User: The target is a CRM domain-containing protein.

Target sequence: MTDADLRAEAHDLDVTVWVGKGGIEPVIDECNDQLAARDLVKVKFLRAARGGTTVEDLAEDLAEATSADLIETRGNTAVLHR

Starting nanobody: EVQLVESGGRLVRTGGSLRLSCAASGFTVSSTANGWFRQAPGKEREVVAAISAGEGITTHASFVKGRFTISRDNAKNTVYLQMNSLKPEDTAVYYCAALLRAYGSGGDYIDYWGQGTQVTVSS

The two are predicted to dock like this:
């Protein structure tokens, strides 16, 4: 699957993981489980999660914690691929 | 037009169980991602659980894993949070939320929130 194909698929993907004020820590295990079962996982970062940081930084941290590639950040969402 | 109404919050004893309901109107719950959040006194609102549009893939925060279960009844257009093995630290106002795609906004989401329902867990 090309990068263009991945980004097209990512655009229509449903959000399955939400990140709030607690940051990424509470959802790492669930995100790992989803990445093991699916090609792509879309994450929504709520305003409370972004206080003092950016969606890009949170998404990079989550990708690192889940050993995934960050495909896209958009509209306070990110898509991960493993 | 879009409305989320939580109900079911009450006082329960430690170890007890409670089921919260979130009745949705103005949209179809199976077409949106929905979630439960909570806010304890003096703390910020945190994610408890979420369920995706379509397939209904669920995610639970680690601090409630094994105790709380999010679910959805499409026929009743309602999202639930089953809360078991309740602890005093679960005391909070619980909020239901939905993510709707913003029409014409290039893939952004608008989050809608209910008014909250109080859950109090006594020792």
């Amino acid at each position: 699957m090309t990068d263009a194909d991945l980004r097209a698929e990512a655009h229509d993907l449903d959000v399955t993981v939400w990140v709030g004020k607690g940051g990424i820590e509470p959802v790492i295990d669930e995100c790992n489980d989803q990445l093991a079962a699916r090609d792509l996982v879309k994450v929504k970062f709520l305003r409370a999660a972004r206080g003092g940081t950016t969606v890009e930084d949170l998404a990079e941290d989550l990708a690192e914690a889940t050993s995934a590639d960050l495909i896209e950040t958009r509209g306070n969402t990110a898509v991960l691929h493993r | 037009e879009v409305q989320l109404v939580e109900s079911g919050g009450r006082l329960v004893r430690t170890g007890g169980s409670l089921r919260l309901s979130c009745a949705a109107s103005g949209f179809t719950v199976s077409s949106t991602a929905n979630g439960w959040f909570r806010q304890a006194p003096g703390k910020e609102r945190e994610v408890v659980a979420a369920i995706s549009a379509g397939e209904g893939i669920t995610t639970h925060a680690s601090f409630v894993k094994g105790r709380f279960t999010i679910s959805r009844d499409n026929a009743k257009n309602t999202v639930y949070l089953q809360m078991n093995s309740l602890k005093p630290e679960d005391t909070a106002v619980y909020y239901c939320a939905a993510l709707l795609r913003a029409y014409g906004s290039g893939g952004d989401y608008i989050d809608y929130w209910g008014q909250g329902t109080q859950v109090t867990v006594s020792s």

All structures and binding changes here are computed predictions, not experimental observations.

The first trial is T59R, numbering each chain sequentially. I'm worried it might wreck binding. Should I be?

Reply: Yes, T59R is predicted to make binding far worse. In the binder's CDR2, T59 hydrogen-bonds to the target's Q34 and T16 backbone and rests against E30. With arginine, no reliable pose emerges. Its long, charged side chain may fit poorly here despite the nearby glutamate.

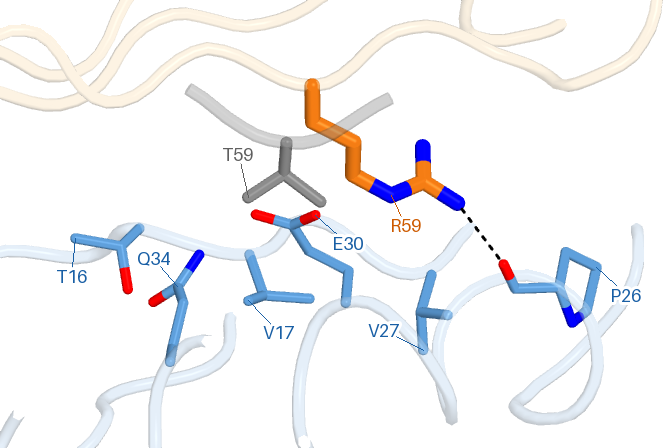
T59R is shown with the old side chain gray, the new one orange, and target residues including T16, E30 and Q34 blue. Dashes in these pictures mark polar contacts in a single prediction; some don't hold up in repeat predictions, and the text doesn't count them.

User: Is I57F a gain, a loss or neutral for binding?

Reply: A predicted loss. I57 in CDR2 nestles against the target's T16, Q34 and R38. The variant cannot be placed with confidence, perhaps because a broad, rigid ring suits that space less well than isoleucine.

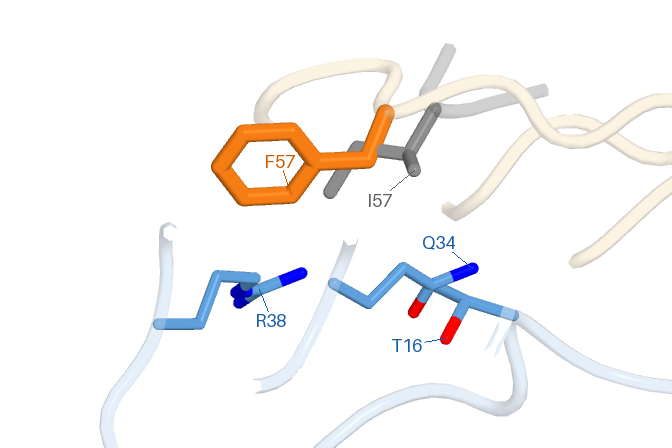
I57F is shown with target residues T16, Q34 and R38.

User: Is A33S an improvement over the starting design?

Reply: Yes, a predicted improvement, and it becomes the current lead. A33 in CDR1 touches only the target's W18. Serine keeps that contact, reaches V15, and hydrogen-bonds to W18 and the V15 backbone. The hydroxyl probably helps by finding polar partners while adding little bulk.

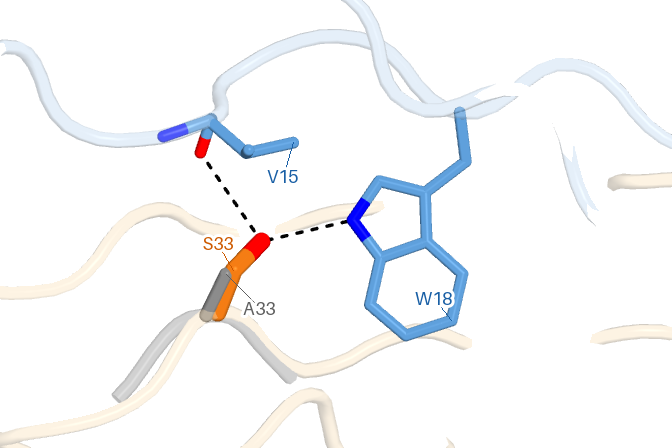
A33S is shown with target residues V15 and W18.

User: Does S52F/T59Q/R101E reduce affinity for the target?

Reply: No, it raises the predicted affinity, and all three mutations carry forward. In CDR2, S52 meets only the target's T16, whereas F52 spreads along V15 through W18. Q59 trades threonine's hydrogen bonds for one to the W18 backbone and lies against V17, W18 and E30. In CDR3, R101E removes a positive charge near the target's K42, and the glutamate just grazes K44.

The pose also shifts. The binder's G107 and D108 gain polar contacts with the target's K44, R47 and R50, while binder S33 loses its hydrogen bonds and A53 leaves target D14. Broader packing and less repulsion could both help, but this trial cannot separate them.

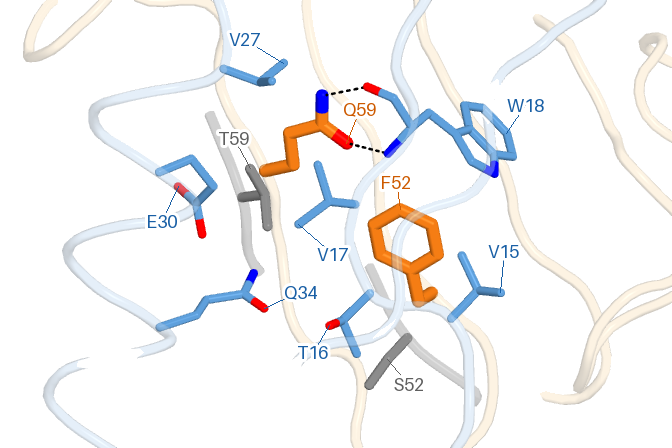
T59Q and S52F are shown with target residues including V15 through W18, E30 and Q34.

User: Should I worry that G107D might spoil binding?

Reply: No, it is expected to enhance binding and joins the current lead. In CDR3, the G107 backbone hydrogen-bonds to the target's K44. D107 bonds through its backbone to N76 instead and settles against the target's G75 and N76. Elsewhere, the binder's H60 backbone gains a hydrogen bond to target E30, while binder D108 loses its salt bridge with R50. D107 forms no salt bridge, so the benefit may come from how the loop sits.

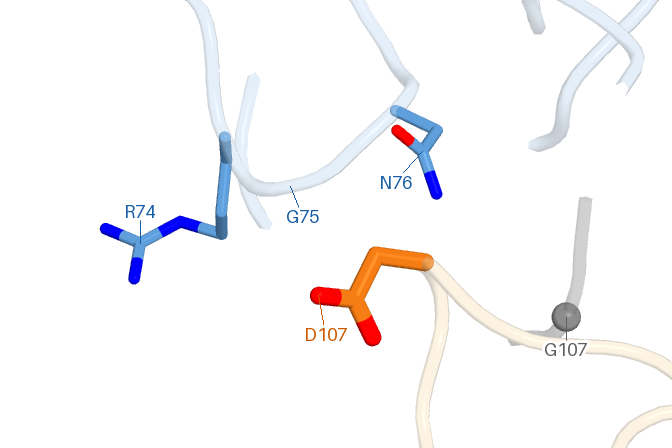
G107D is shown near target R74, G75 and N76, with the old binder laid onto the new pose.

User: How would you label F52W/Y109W: gain, loss or neutral?

Reply: A large predicted loss. The binder's F52 covers target V15 through W18, and Y109 in CDR3 leans on L46 and R47, hydrogen-bonding with the latter. The variant has no dependable pose. Tryptophan may be too bulky at either site, but neither mutation can be singled out.

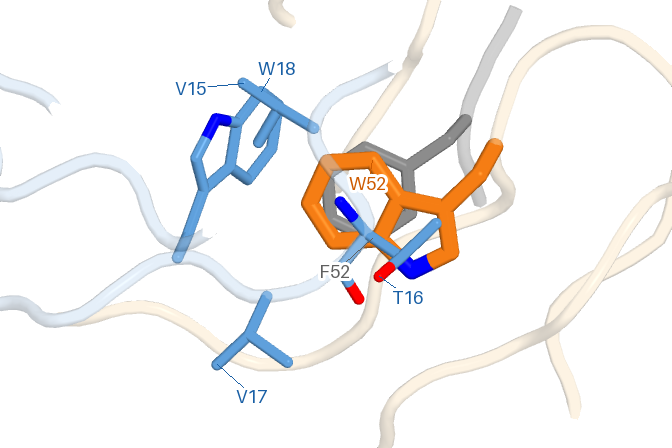
F52W is shown with target residues V15 through W18.

User: Does A102R improve on the current lead?

Reply: No, it is a predicted step backward. Neither residue at this CDR3 position keeps a steady contact with the target, so the effect looks indirect. The binder's D108 regains its salt bridge with target R50, but H60 loses its bond to target E30, and a salt bridge that E101 makes with target K44 in the current lead disappears.

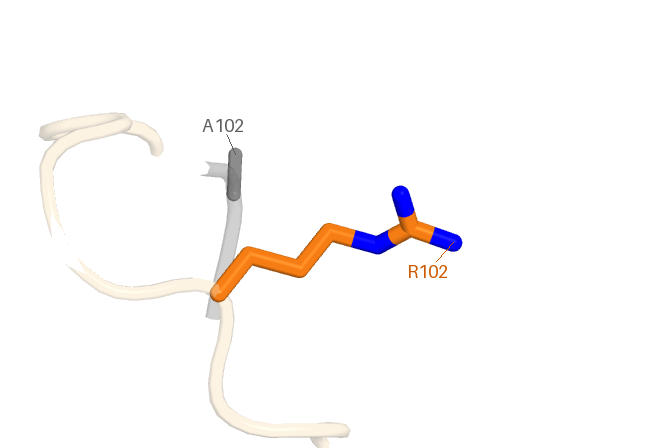
A102R is shown with no target residue close enough to draw.

User: Does N34M/F52S/Q59T weaken binding?

Reply: Yes, predicted binding falls sharply. N34 in CDR1 only brushes the target's W18, but the two reversions remove the F52 ring from V15 through W18 and the glutamine that bonds to the W18 backbone. No trustworthy pose remains. Losing those CDR2 contacts is a plausible cause, though methionine may contribute.

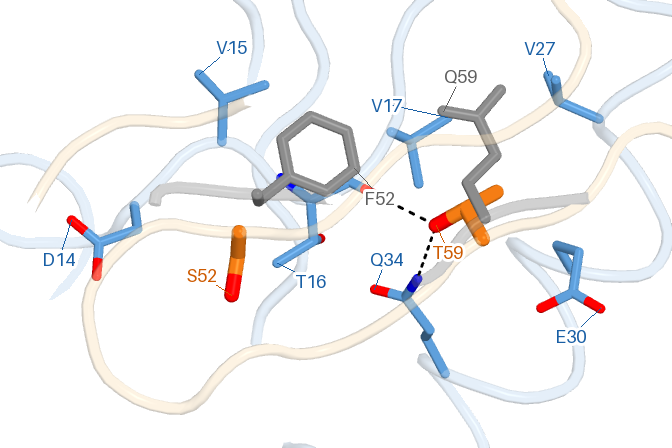
Q59T and F52S are shown with target residues including V15, T16, V17 and E30.

User: I'm concerned about S31K/F52S/G106P. Should I be?

Reply: Yes, binding is predicted to worsen greatly. Position 31 in CDR1 has no lasting target contact either way. S52 retains only the target's T16, and proline, which lacks a backbone NH, loses the hydrogen bond from CDR3's G106 to target K44. The pose moves, adding contacts with target W18 and R38 but separating the binder's H60 and S62 from E30 and P26. This trial alone cannot divide the blame.

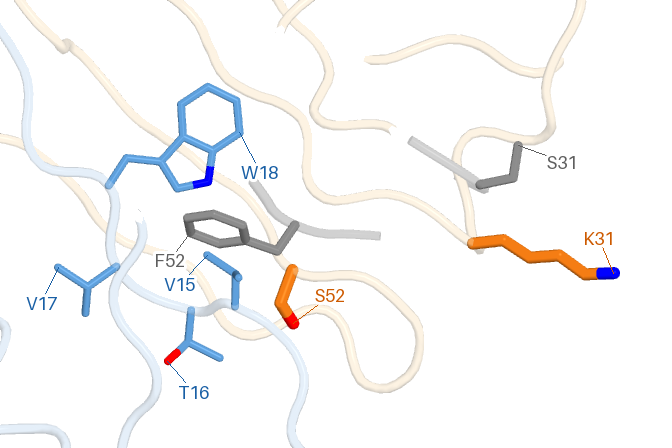
F52S and S31K are shown with target residues V15 through W18.

User: Label T58N as a gain, a loss or neutral.

Reply: A large predicted loss. Both threonine and asparagine at this CDR2 position merely skim the target's E30 and Q34. The binder's H60 loses its bond to E30, but the contacts do not explain so big a drop.

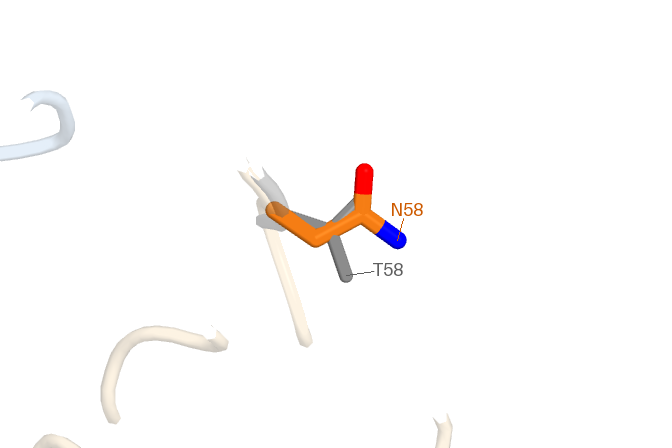
T58N is shown with no target residue near enough to draw.

User: Is G106P alone better than the current lead?

Reply: No, it is modelled as a step backward. The binder's G106 backbone bond to target K44 gives way to a faint contact with N76. The links from binder H60 to E30 and from E101 to K44 also go. Proline may restrict a loop that needs glycine's flexibility.

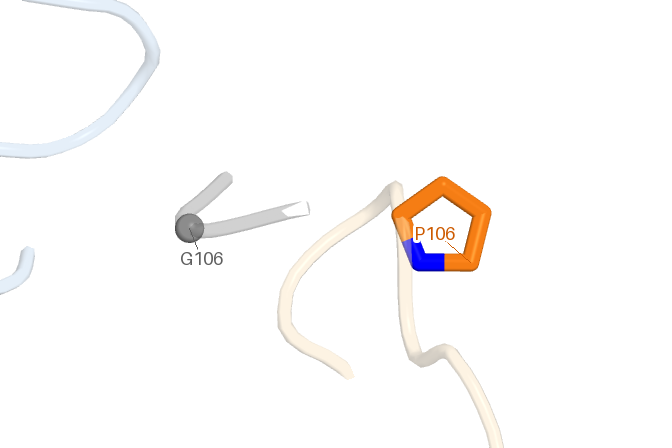
G106P is shown with the old binder laid onto the new pose and no target residue close enough to draw.

User: Does S33I/Q59R lower affinity?

Reply: Yes, computed affinity drops steeply. The binder's S33 and Q59 both sit against target W18, with Q59 bonding to its backbone, and the variant yields no convincing pose. Larger side chains may crowd this area. That fits the T59R trial, although isoleucine's share is unknown.

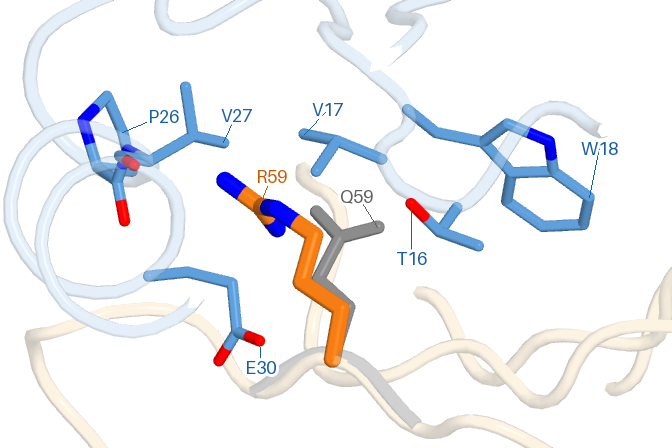
Q59R is shown laid onto the earlier design's pose, with target residues including V17, W18 and E30.

User: Is there reason to fear that L99M hurts binding?

Reply: Yes, binding is predicted to worsen. L99 in CDR3 rests on the target's W18, and methionine also reaches K44 and L46. However, the binder's H60 loses its bond to target E30, and K65 loses its salt bridge with target D33. The extra reach may come at the expense of these framework contacts.

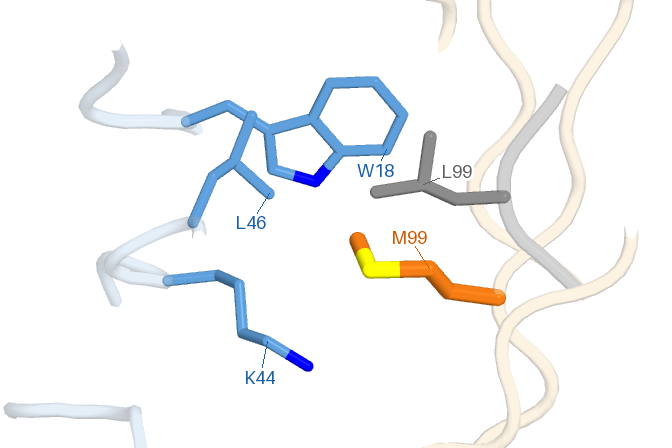
L99M is shown with target residues W18, K44 and L46.

User: Is F52S by itself a gain, a loss or neutral?

Reply: A predicted loss. Contact along the target's V15 through W18 shrinks to T16, and the pose shifts. The binder's S33 recovers its hydrogen bonds and A53 returns to target D14, but H60 and S62 let go of target E30 and P26. This isolates the value of F52, whose ring probably both covers the strand and steadies the pose.

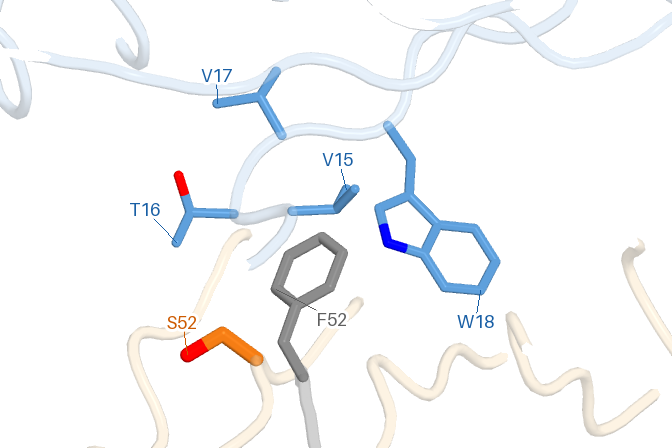
F52S is shown with target residues V15 through W18.

User: Is N34T/D111E an improvement over the current lead?

Reply: Yes, a predicted improvement, and both mutations are kept. The binder's T34 grazes target W18 as asparagine does, and E111 in CDR3 preserves aspartate's salt bridge with target R47. Binder E101 loses its bridge to K44, so that pairing appears dispensable. The contacts do not explain the gain or show which mutation supplies it.

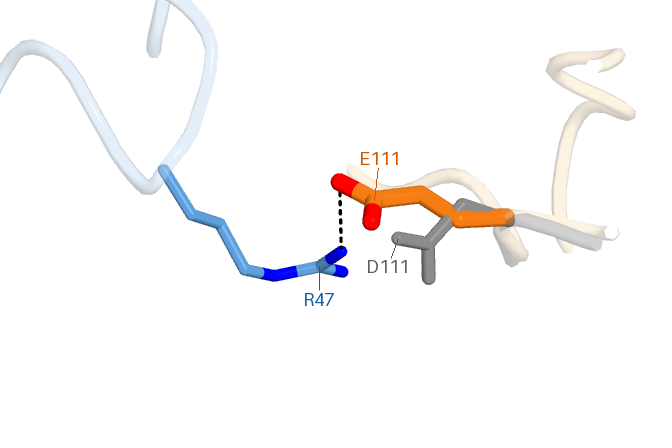
D111E is shown with target residue R47.

User: Does A50G reduce affinity?

Reply: Yes, it reduces the predicted affinity. A50 in CDR2 presses against the target's W18, which glycine hardly reaches. Removing the methyl group probably leaves a gap beside the ring and may loosen the backbone.

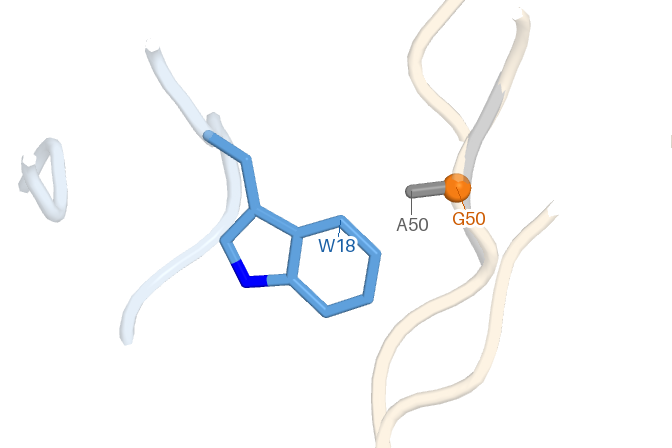
A50G is shown with target residue W18.

User: Which design is best overall, and what does this target want from a binder?

Reply: The best carries A33S/N34T/S52F/T59Q/R101E/G107D/D111E. It is predicted to bind far better than the start, with moderate confidence in the modelled interface.

Final sequence: EVQLVESGGRLVRTGGSLRLSCAASGFTVSSTSTGWFRQAPGKEREVVAAIFAGEGITQHASFVKGRFTISRDNAKNTVYLQMNSLKPEDTAVYYCAALLEAYGSGDDYIEYWGQGTQVTVSS

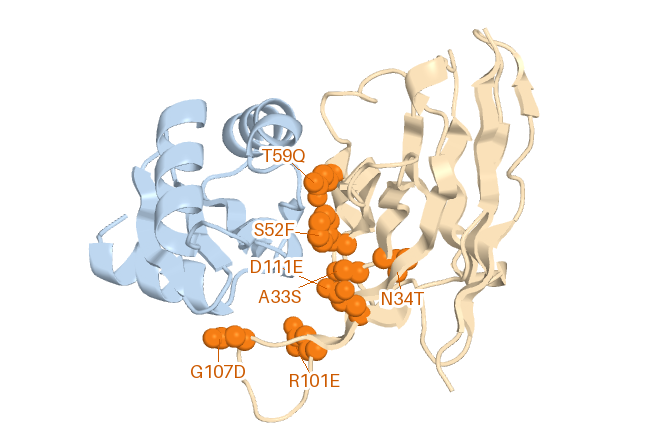
The final complex is shown with the target pale blue, the binder pale orange, and side chains that differ from the start as orange spheres.

The predictions favor a close fit around the target's W18 and its strand. On the binder, that means small side chains at S33 and A50, hydrophobic ones at F37, I57 and L99, and phenylalanine at 52. Q59 adds a hydrogen bond to the strand's backbone, though its benefit is never isolated.

Around that core, the favored design pairs binder E55 with target R38, K65 with D33, and E111 with R47. In CDR3, Y109 holds the target's R47 and D107 sits against G75. The framework's H60 and S62 backbones bond to the target helix at E30 and P26. The H60 bond vanishes in many weaker variants, so it may mark the preferred pose.

The predictions argue against arginine at binder positions 59 and 102, phenylalanine at 57, asparagine at 58, methionine at 99, proline at 106, and trimming A50 or F52. They favor extra contacts when the fit along both the strand and the helix survives.